A nanobody against a probable chorismate pyruvate-lyase

A tryptophan set in a helix is the landmark of this site on a probable chorismate pyruvate-lyase from Betaproteobacteria. Around it lie a strand methionine and loops bearing several aspartates. Nothing here is measured: all structures and effects on binding are computed.

Target sequence: MKLKLHLHRPDRRAYSMDGGGWLPMLPLDLRPGVSSDFLRSKIMSAWLRESGSLTARLQRYGTTRVMRVRQTRAVPNRDERWFLGVNKSRQANQSLMIREVVLTVDGVPWVFAHTLANAPAMRLLRRAGRNALAVVLFTDPQVSAGPLQYHRVDVRHPLYRAAQTWCDDTTDGKPTGKPLALMARRALFTRGAARLLVTEVFLPLVATSAPHPRA

Starting nanobody: QVQLQESGGGLVQAGGSLRLSCAASGRTFSLKAMGWFRQAPGKEREFVTAINIITGYINYADSVKGRFTISRDNAKNTAYLQMNSLKPEDTAVYYCAGTSRWVRPKDLPADYWGQGTQVTVSS

Predicted starting complex, target first:
């Protein structure tokens, strides 16, 4: 990432369907030890950098439930096809399984998760059932987790559009509109031929409902 | 805009039961939670129970746990409060409340209020 923050804008491709917006490092304003020490940025940075089970971290804040939003066979977008390595095959239009859930804390949405799974990975999805995928992915010693990638998504991104349904459009009782952007992260999980691209979009309540998890 | 209308209040003997209804109308697609508050004469309004109608998560005030049950009929946009084992201290005006915000039910901000229905429990 370029170091000229005030002159650097994300590449136009960073907000496109072709996958140009995913980076191996946090945006500068969310990196630890940099910049203004806004409490919300510190909280969000800690969530984004969670290397273990996100579900286990949520459970520290209250009763955590998984609410299944959608599970269906769908044609992946270009970014998803590229990342999963299916973008250049004769089966480039081959559908994959999409599983979308909302992770709730005390009945309130905190994380929107979008998982894309190839056919071999369907066994892992079935093992999870109605539970969070993290239960399966972090307890199976043959599962390998790839590095986290990050994206700040706005209204032009499909993940923002899917996730904004679970955001308030009010503040203190008055309409204010949806957030301008949401933070997302993703990682590729593999087990033999099974591949799961797990993407998590953090909803606004994450930054406001846990100001002192380590305090 | 959402309008809430309570029904089912009345006079009942101690130990009896009563079922309150709250019908929502208007822009009900925006509702996230519905619940009940009550206010006895000379006292502050207090939380009784609420349900997040999307996730099904429920909170009860300690004073009514085990005696009161909240439920919802999504097709009718109606919430119900089944009140069993009623006590004279349950006497109050019961208000239906609702919100279009994502909140824990115990934190119901009550963006919308009903007009109230009187519940009187005689000894």
């Amino acid at each position: 990432m370029k170091l000229k923050l005030h002159l650097h804008r994300p590449d136009r491709r960073a907000y496109s369907m072709d996958g140009g917006g995913w980076l191996p490092m946090l945006p500068l304003d969310l990196r630890p030890g940099v910049s203004s020490d806004f409490l919300r940025s510190k909280i969000m940075s800690a969530w984004l950098r969670e290397s273990g089970s996100l579900t286990a971290r949520l459970q520290r804040y209250g009763t955590t439930r998984v609410m299944r939003v959608r599970q269906t066979r769908a044609v992946p977008n270009r970014d998803e096809r590229w990342f999963l390595g299916v973008n250049k095959s004769r089966q480039a239009n081959q559908s994959l399984m999409i599983r979308e859930v909302v992770l709730t804390v005390d009945g309130v949405p905190w994380v929107f998760a979008h998982t894309l799974a190839n056919a071999p990975a369907m066994r892992l999805l079935r093992r999870a059932g109605r539970n969070a995928l993290a239960v399966v992915l972090f307890t199976d010693p043959q599962v390998s987790a790839g590095p986290l990638q990050y994206h700040r998504v706005d209204v032009r991104h499909p993940l923002y559009r899917a996730a904004q349904t679970w955001c308030d459009d009010t503040t203190d009782g008055k309409p204010t509109g949806k957030p301008l952007a949401l933070m997302a992260r993703r990682a590729l999980f593999t087990r033999g031929a099974a591949r799961l691209l797990v993407t998590e979009v953090f909803l606004p309540l994450v930054a406001t409902s846990a100001p002192h998890p380590r305090a | 805009q959402v309008q809430l209308q309570e029904s089912g209040g009345g006079l009942v003997q101690a130990g009896g039961s009563l079922r309150l209804s709250c019908a929502a109308s208007g822009r009900t697609f925006s509702l996230k939670a519905m619940g009940w508050f009550r206010q006895a004469p000379g006292k502050e309004r207090e939380f009784v129970t609420a349900i997040n109608i999307i996730t099904g998560y429920i909170n009860y005030a300690d004073s009514v746990k085990g005696r009161f049950t909240i439920s919802r009929d999504n097709a009718k946009n109606t919430a119900y409060l089944q009140m069993n084992s009623l006590k004279p201290e349950d006497t109050a005006v019961y208000y239906c409340a609702g919100t279009s915000r994502w909140v824990r039910p115990k934190d119901l901000p009550a963006d919308y209020w009903g007009q109230g229905t009187q519940v009187t429990v005689s000894s």

Numbering runs sequentially along each chain, without an antibody scheme. Initially, the binder's CDR2 lies against the target's M67, D106 and G107. In CDR3, W102 rests on the target's P109, W166 and D168 and hydrogen-bonds to the W166 backbone. Each variant is built on the best design so far, the reference, and edited positions always belong to the binder.

Variant 1. The edit is Y to N at position 57, in CDR2, where the tyrosine lies against the target's T63, D106 and G107 and hydrogen-bonds to D106. The prediction is severely impaired binding. No reliable pose emerges, perhaps because asparagine, though polar, lacks the ring's reach and surface.

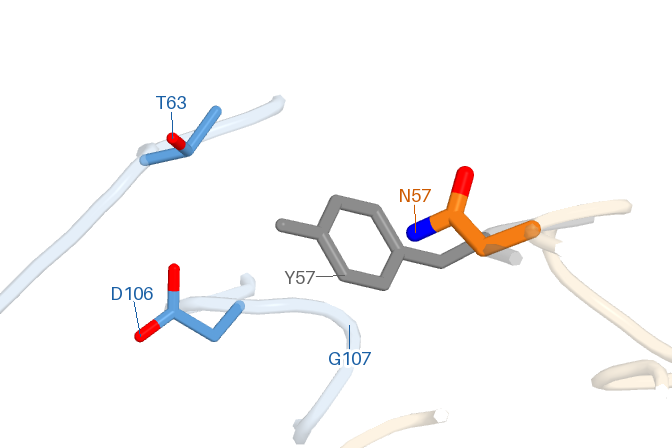
Y to N at position 57 near the target's T63, D106 and G107, with the old side chain gray, the new one orange and target residues blue. In every panel, a dashed line is a polar contact in that particular model; the text goes by what most predictions agree on, which may be fewer bonds.

Variant 2. V to A at position 103 trims a CDR3 residue that only grazes the target's V108. We expect binding to be neither stronger nor weaker. Alanine keeps that faint contact, so valine's extra methyls seem to add little. The reference stays.

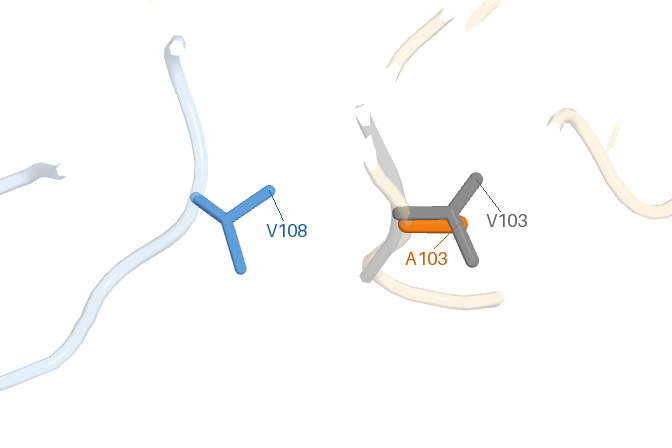
V to A at position 103, beside the target's V108.

Variant 3. Y to L at position 57 puts an aliphatic side chain where the ring meets the target's D106 and G107. Predicted binding worsens sharply. The complex cannot be placed with confidence, suggesting that hydrophobicity alone does not replace a flat ring with a hydroxyl.

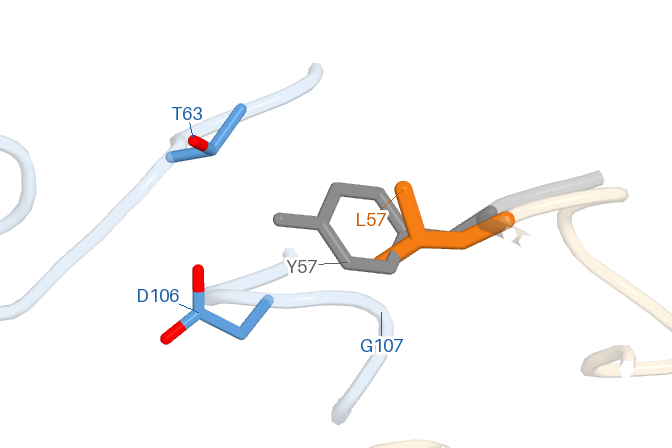
Y to L at position 57, with the target's T63, D106 and G107.

Variant 4. Y to K at position 57 accompanies V to W at position 103, changing the residues by the target's D106 and V108 respectively. The modelled binder falls far short of the reference. It has no dependable pose. Losing the tyrosine could suffice, even with a positive charge offered to D106, so the tryptophan cannot be judged.

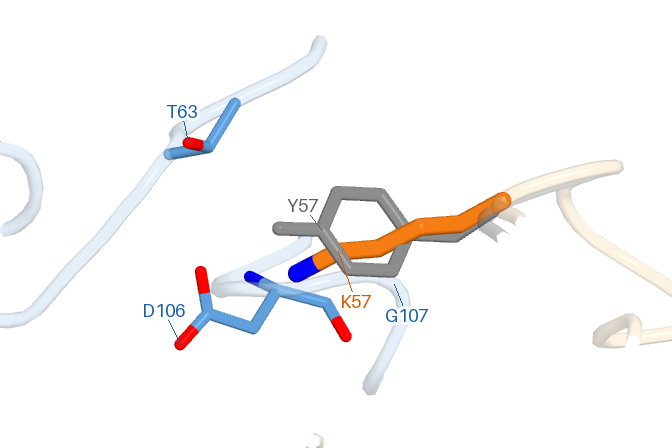
Y to K at position 57, laid onto the reference pose near the target's T63, D106 and G107.

Variant 5. Y to L at position 57 returns, with S to G at position 100 and R to K at position 104. S100 brushes the target's D168, and R104 forms a salt bridge with its D106. Relative to the reference, this is predicted to be a much poorer binder. The pose is again uncertain, as with the leucine alone, so the CDR3 edits evidently offer no rescue.

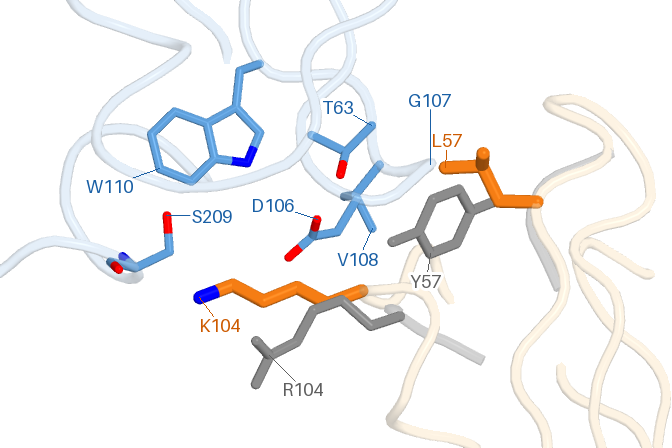
Y to L at position 57 and R to K at position 104, laid onto the reference pose around the target's T63, D106, G107 and V108.

Variant 6. I to V at position 54 is paired with T to V at position 55. I54 skims the target's M67 and W166, while T55 sits against M67 and hydrogen-bonds to the G107 backbone. These edits are expected to reduce affinity greatly. No convincing pose remains. Valine mimics threonine's shape without its hydroxyl, making the lost hydrogen bond a plausible but unisolated cause.

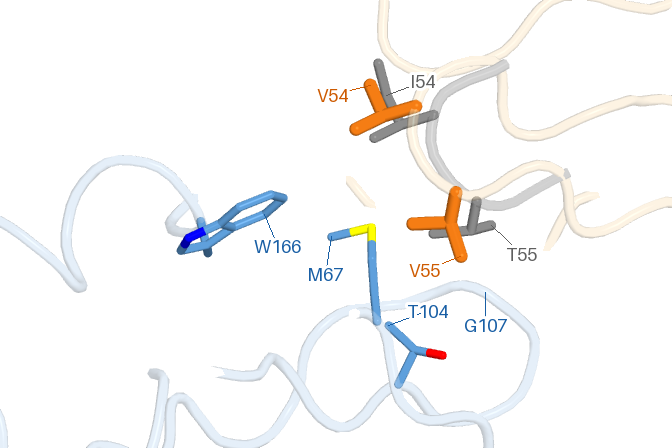
I to V at position 54 and T to V at position 55, by the target's M67, T104, G107 and W166.

Variant 7. Y to S at position 57 removes the ring beside the target's G107, and R to V at position 101 replaces an arginine just reaching its D168. The prediction is badly impaired binding. The placement is unreliable. Serine's hydroxyl probably sits too close to the backbone to stand in for tyrosine's, though the valine may contribute.

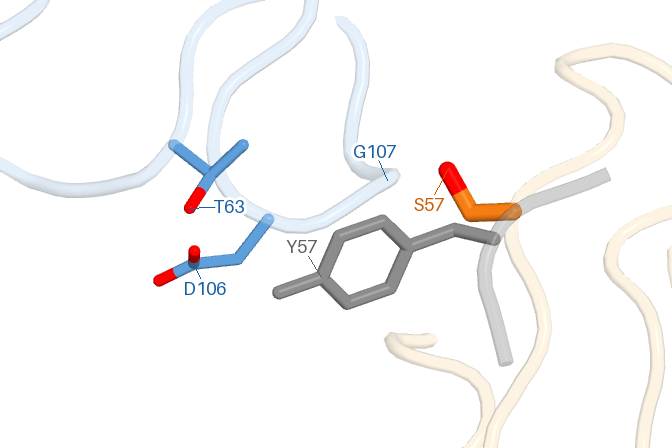
Y to S at position 57, facing the target's T63, D106 and G107.

Variant 8. T to K at position 55 and R to Y at position 101 alter the hydrogen bond donor to the target's G107 and the light contact with its D168. There is reason to expect much weaker binding. No trustworthy pose is found. Lysine may be too long for threonine's place, and tyrosine removes a positive charge near an acidic loop; either could matter.

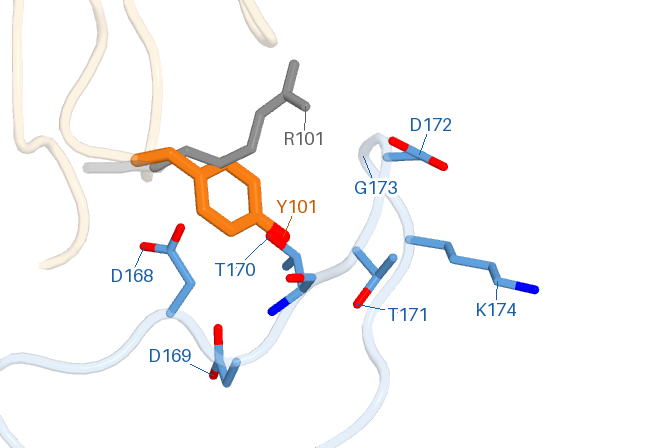
R to Y at position 101, laid onto the reference pose along the target's loop from D168 to K174.

Variant 9. Both edits lie in CDR3: R to P at position 104, which gives up the salt bridge to the target's D106, and P to T at position 109, which has no lasting target contact. Predicted binding improves, and this becomes the reference. The pose shifts: P104 lightly meets D106 and V108, T109 stays clear, and W102 gains contact with V108. The binder's D111 now approaches the like-charged D172 of the target. Relocating a proline may reshape the loop favorably, but neither edit can take sole credit.

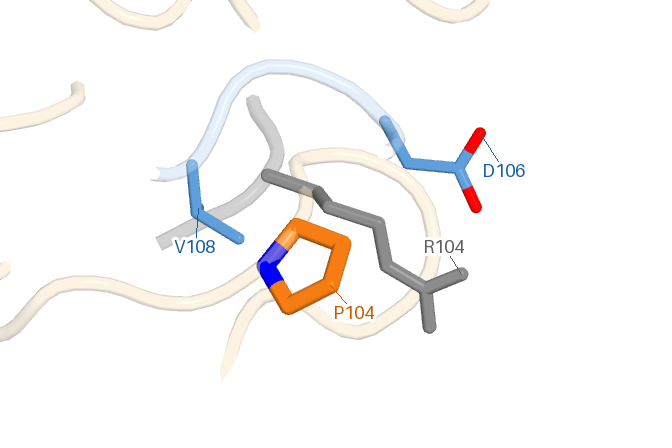
R to P at position 104, next to the target's D106 and V108.

Variant 10. D to E at position 111 lengthens an acidic CDR3 residue lying against the target's D172 and G173. In the model it outperforms the reference and is carried forward. Glutamate only brushes the target's T171, and the binder's I54 loosens its contact with W166. The extra methylene probably lets the carboxylate escape repulsion from D172.

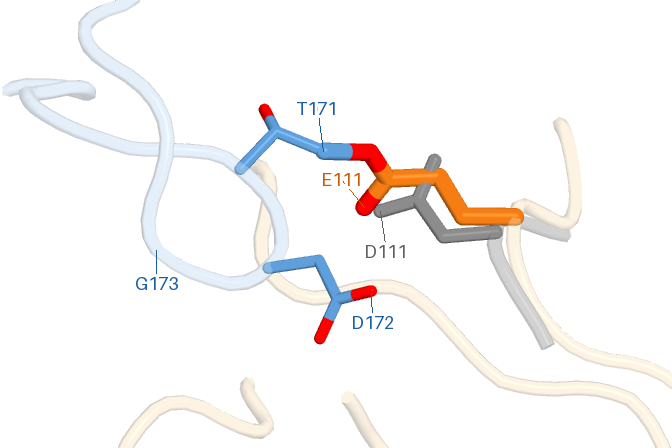
D to E at position 111, near the target's T171, D172 and G173.

Variant 11. The edits are S to T at position 30, N to V at position 52 and I to V at position 54. S30, in CDR1, has no regular target contact; N52 grazes the target's G107 and V108, and I54 its M67 and W166. Predicted binding is about equivalent, so the reference stands. V52 settles against G107, V54 against M67 and W166, and T30 just reaches the target's D169. Why the closer packing brings no gain is unclear.

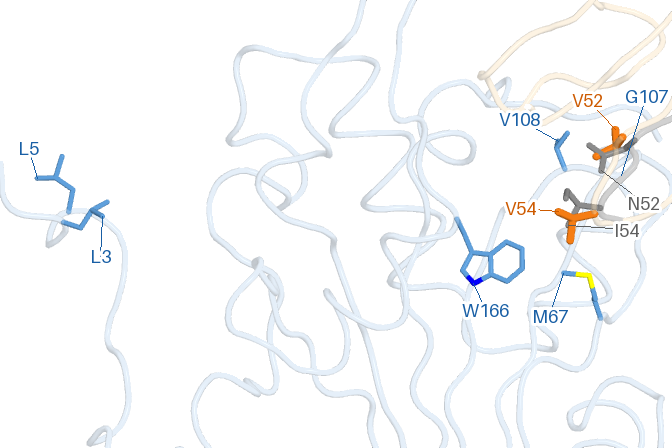
N to V at position 52 and I to V at position 54, with the target's M67, G107, V108 and W166.

Variant 12. R to L at position 27, S to N at position 100 and W to K at position 102 come together. R27 is off the interface and S100 skims the target's D168, whereas W102 covers the target's P109 and W166 through D168. Affinity is predicted to drop steeply. The pose becomes indeterminate. Losing the broad indole and its hydrogen bond is the likeliest cause, though it is not tested alone.

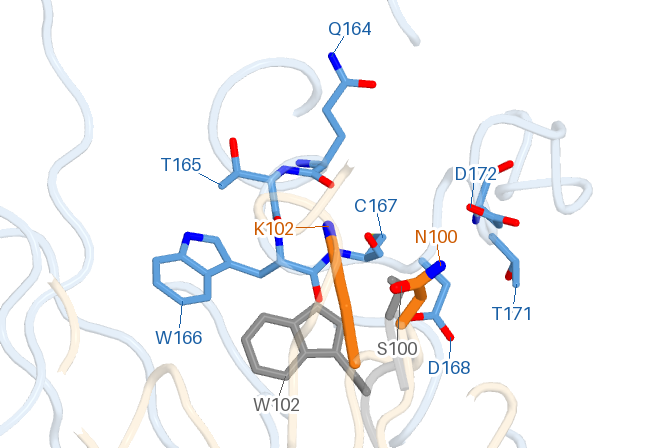
S to N at position 100 and W to K at position 102, laid onto the reference pose by the target's W166, C167 and D168.

Variant 13. The edits are T to D at position 55, R to S at position 101 and Y to N at position 112. T55 bonds to the target's G107 backbone, R101 now rests on its D168, and Y112 makes no consistent contact. The model gives greatly impaired binding. D55 instead hydrogen-bonds to the target's R65 and T104, S101 only grazes D168 and T170, and W102 loses the target's C167. The new bonds apparently cannot repay these losses, and the added negative charge may suit this acidic site poorly.

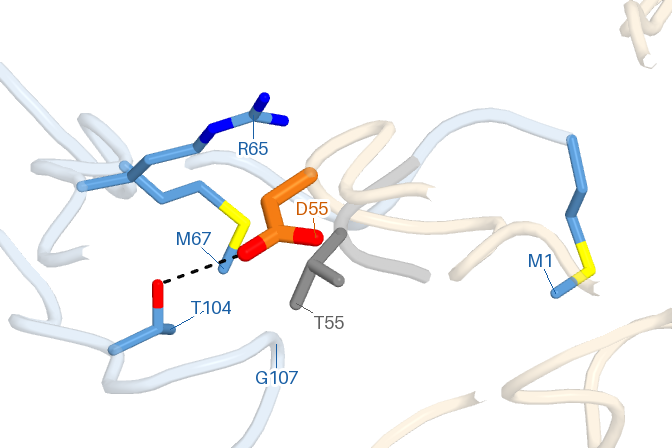
T to D at position 55, among the target's R65, M67, T104 and G107.

Variant 14. N to S at position 52 and E to D at position 111 shorten residues that lightly touch the target's G107 and V108, and its T171, respectively. We expect weaker binding. S52 keeps only a faint contact with G107, and D111 has no stable partner. This fits the earlier preference for glutamate, although no close approach to D172 reappears and the serine may share the cost.

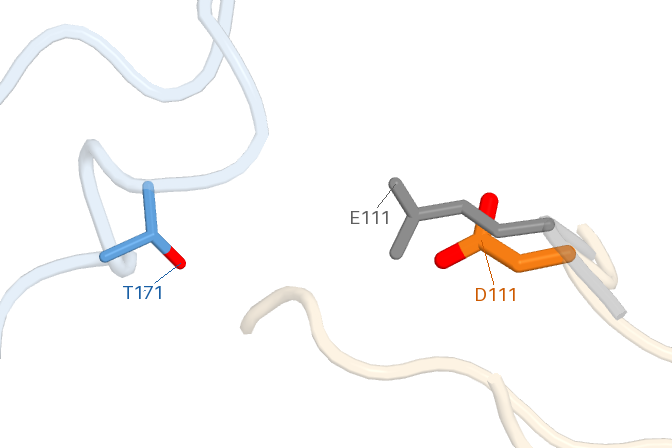
E to D at position 111, near the target's T171.

Variant 15. R to Y at position 27, away from the interface, joins Y to R at position 57, whose ring now also contacts the target's R65. Predicted binding worsens drastically. No credible pose results. As with the other replacements at 57, the missing aromatic ring is the likely reason.

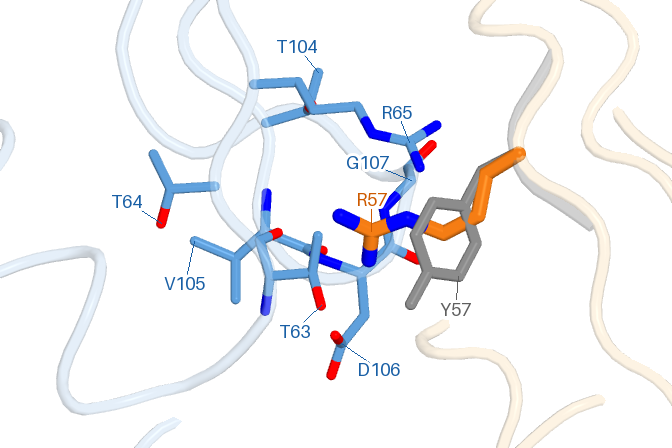
Y to R at position 57, laid onto the reference pose by the target's T63, R65, D106 and G107.

Variant 16. A to V at position 33, a CDR1 residue with no persistent target contact, joins N to V at position 52 and I to V at position 54, which skim the target's G107 and M67 respectively. The modelled binder outperforms the reference and replaces it. V52 lies against G107, V54 meets the target's L3, M67 and W166, and the binder's K32 gains a salt bridge to the target's D169. V33 stays off the target. Since the same CDR2 pair gave no gain in variant 11, V33 may help indirectly by positioning the loops, but that variant also differed at position 30.

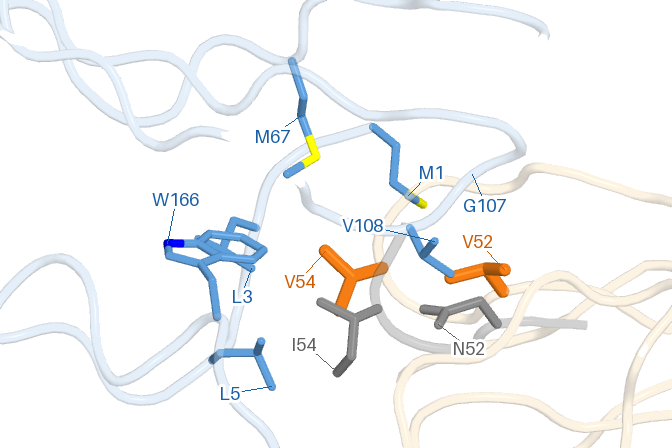
N to V at position 52 and I to V at position 54, with the target's L3, M67, G107 and W166.

Variant 16 is the overall best, with a confidently modelled interface and predicted binding far better than at the start. It carries V33, V52, V54, P104, T109 and E111.

Final sequence: QVQLQESGGGLVQAGGSLRLSCAASGRTFSLKVMGWFRQAPGKEREFVTAIVIVTGYINYADSVKGRFTISRDNAKNTAYLQMNSLKPEDTAVYYCAGTSRWVPPKDLTAEYWGQGTQVTVSS

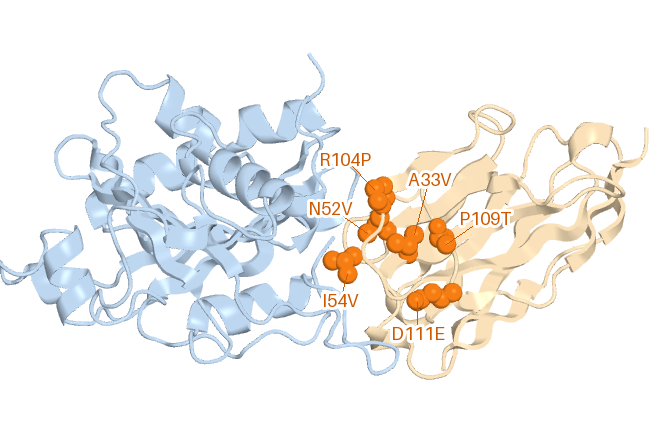
The final complex, with the target pale blue, the binder pale orange and side chains that differ from the start as orange spheres.

The predictions favor a binder with two aromatic anchors: Y57 across the target's T63, R65, D106 and G107, and W102 against its V108, P109 and W166 through D168. Y57 has the firmer evidence, and since its hydrogen bond to D106 is absent from the final model, the ring may matter most. Position 55 appears to want a small hydroxyl-bearing residue for the G107 backbone. Compact valines at 52 and 54 suit G107 and the hydrophobic patch of L3, M67 and W166, at least alongside V33.

The target's D168 and D169 are met by the binder's positive R101 and K32, whereas a salt bridge to D106 is dispensable when P104 comes with T109. The predictions argue against replacing either aromatic anchor, removing the hydroxyl at 55, or holding a short acidic side chain close to the target's D172.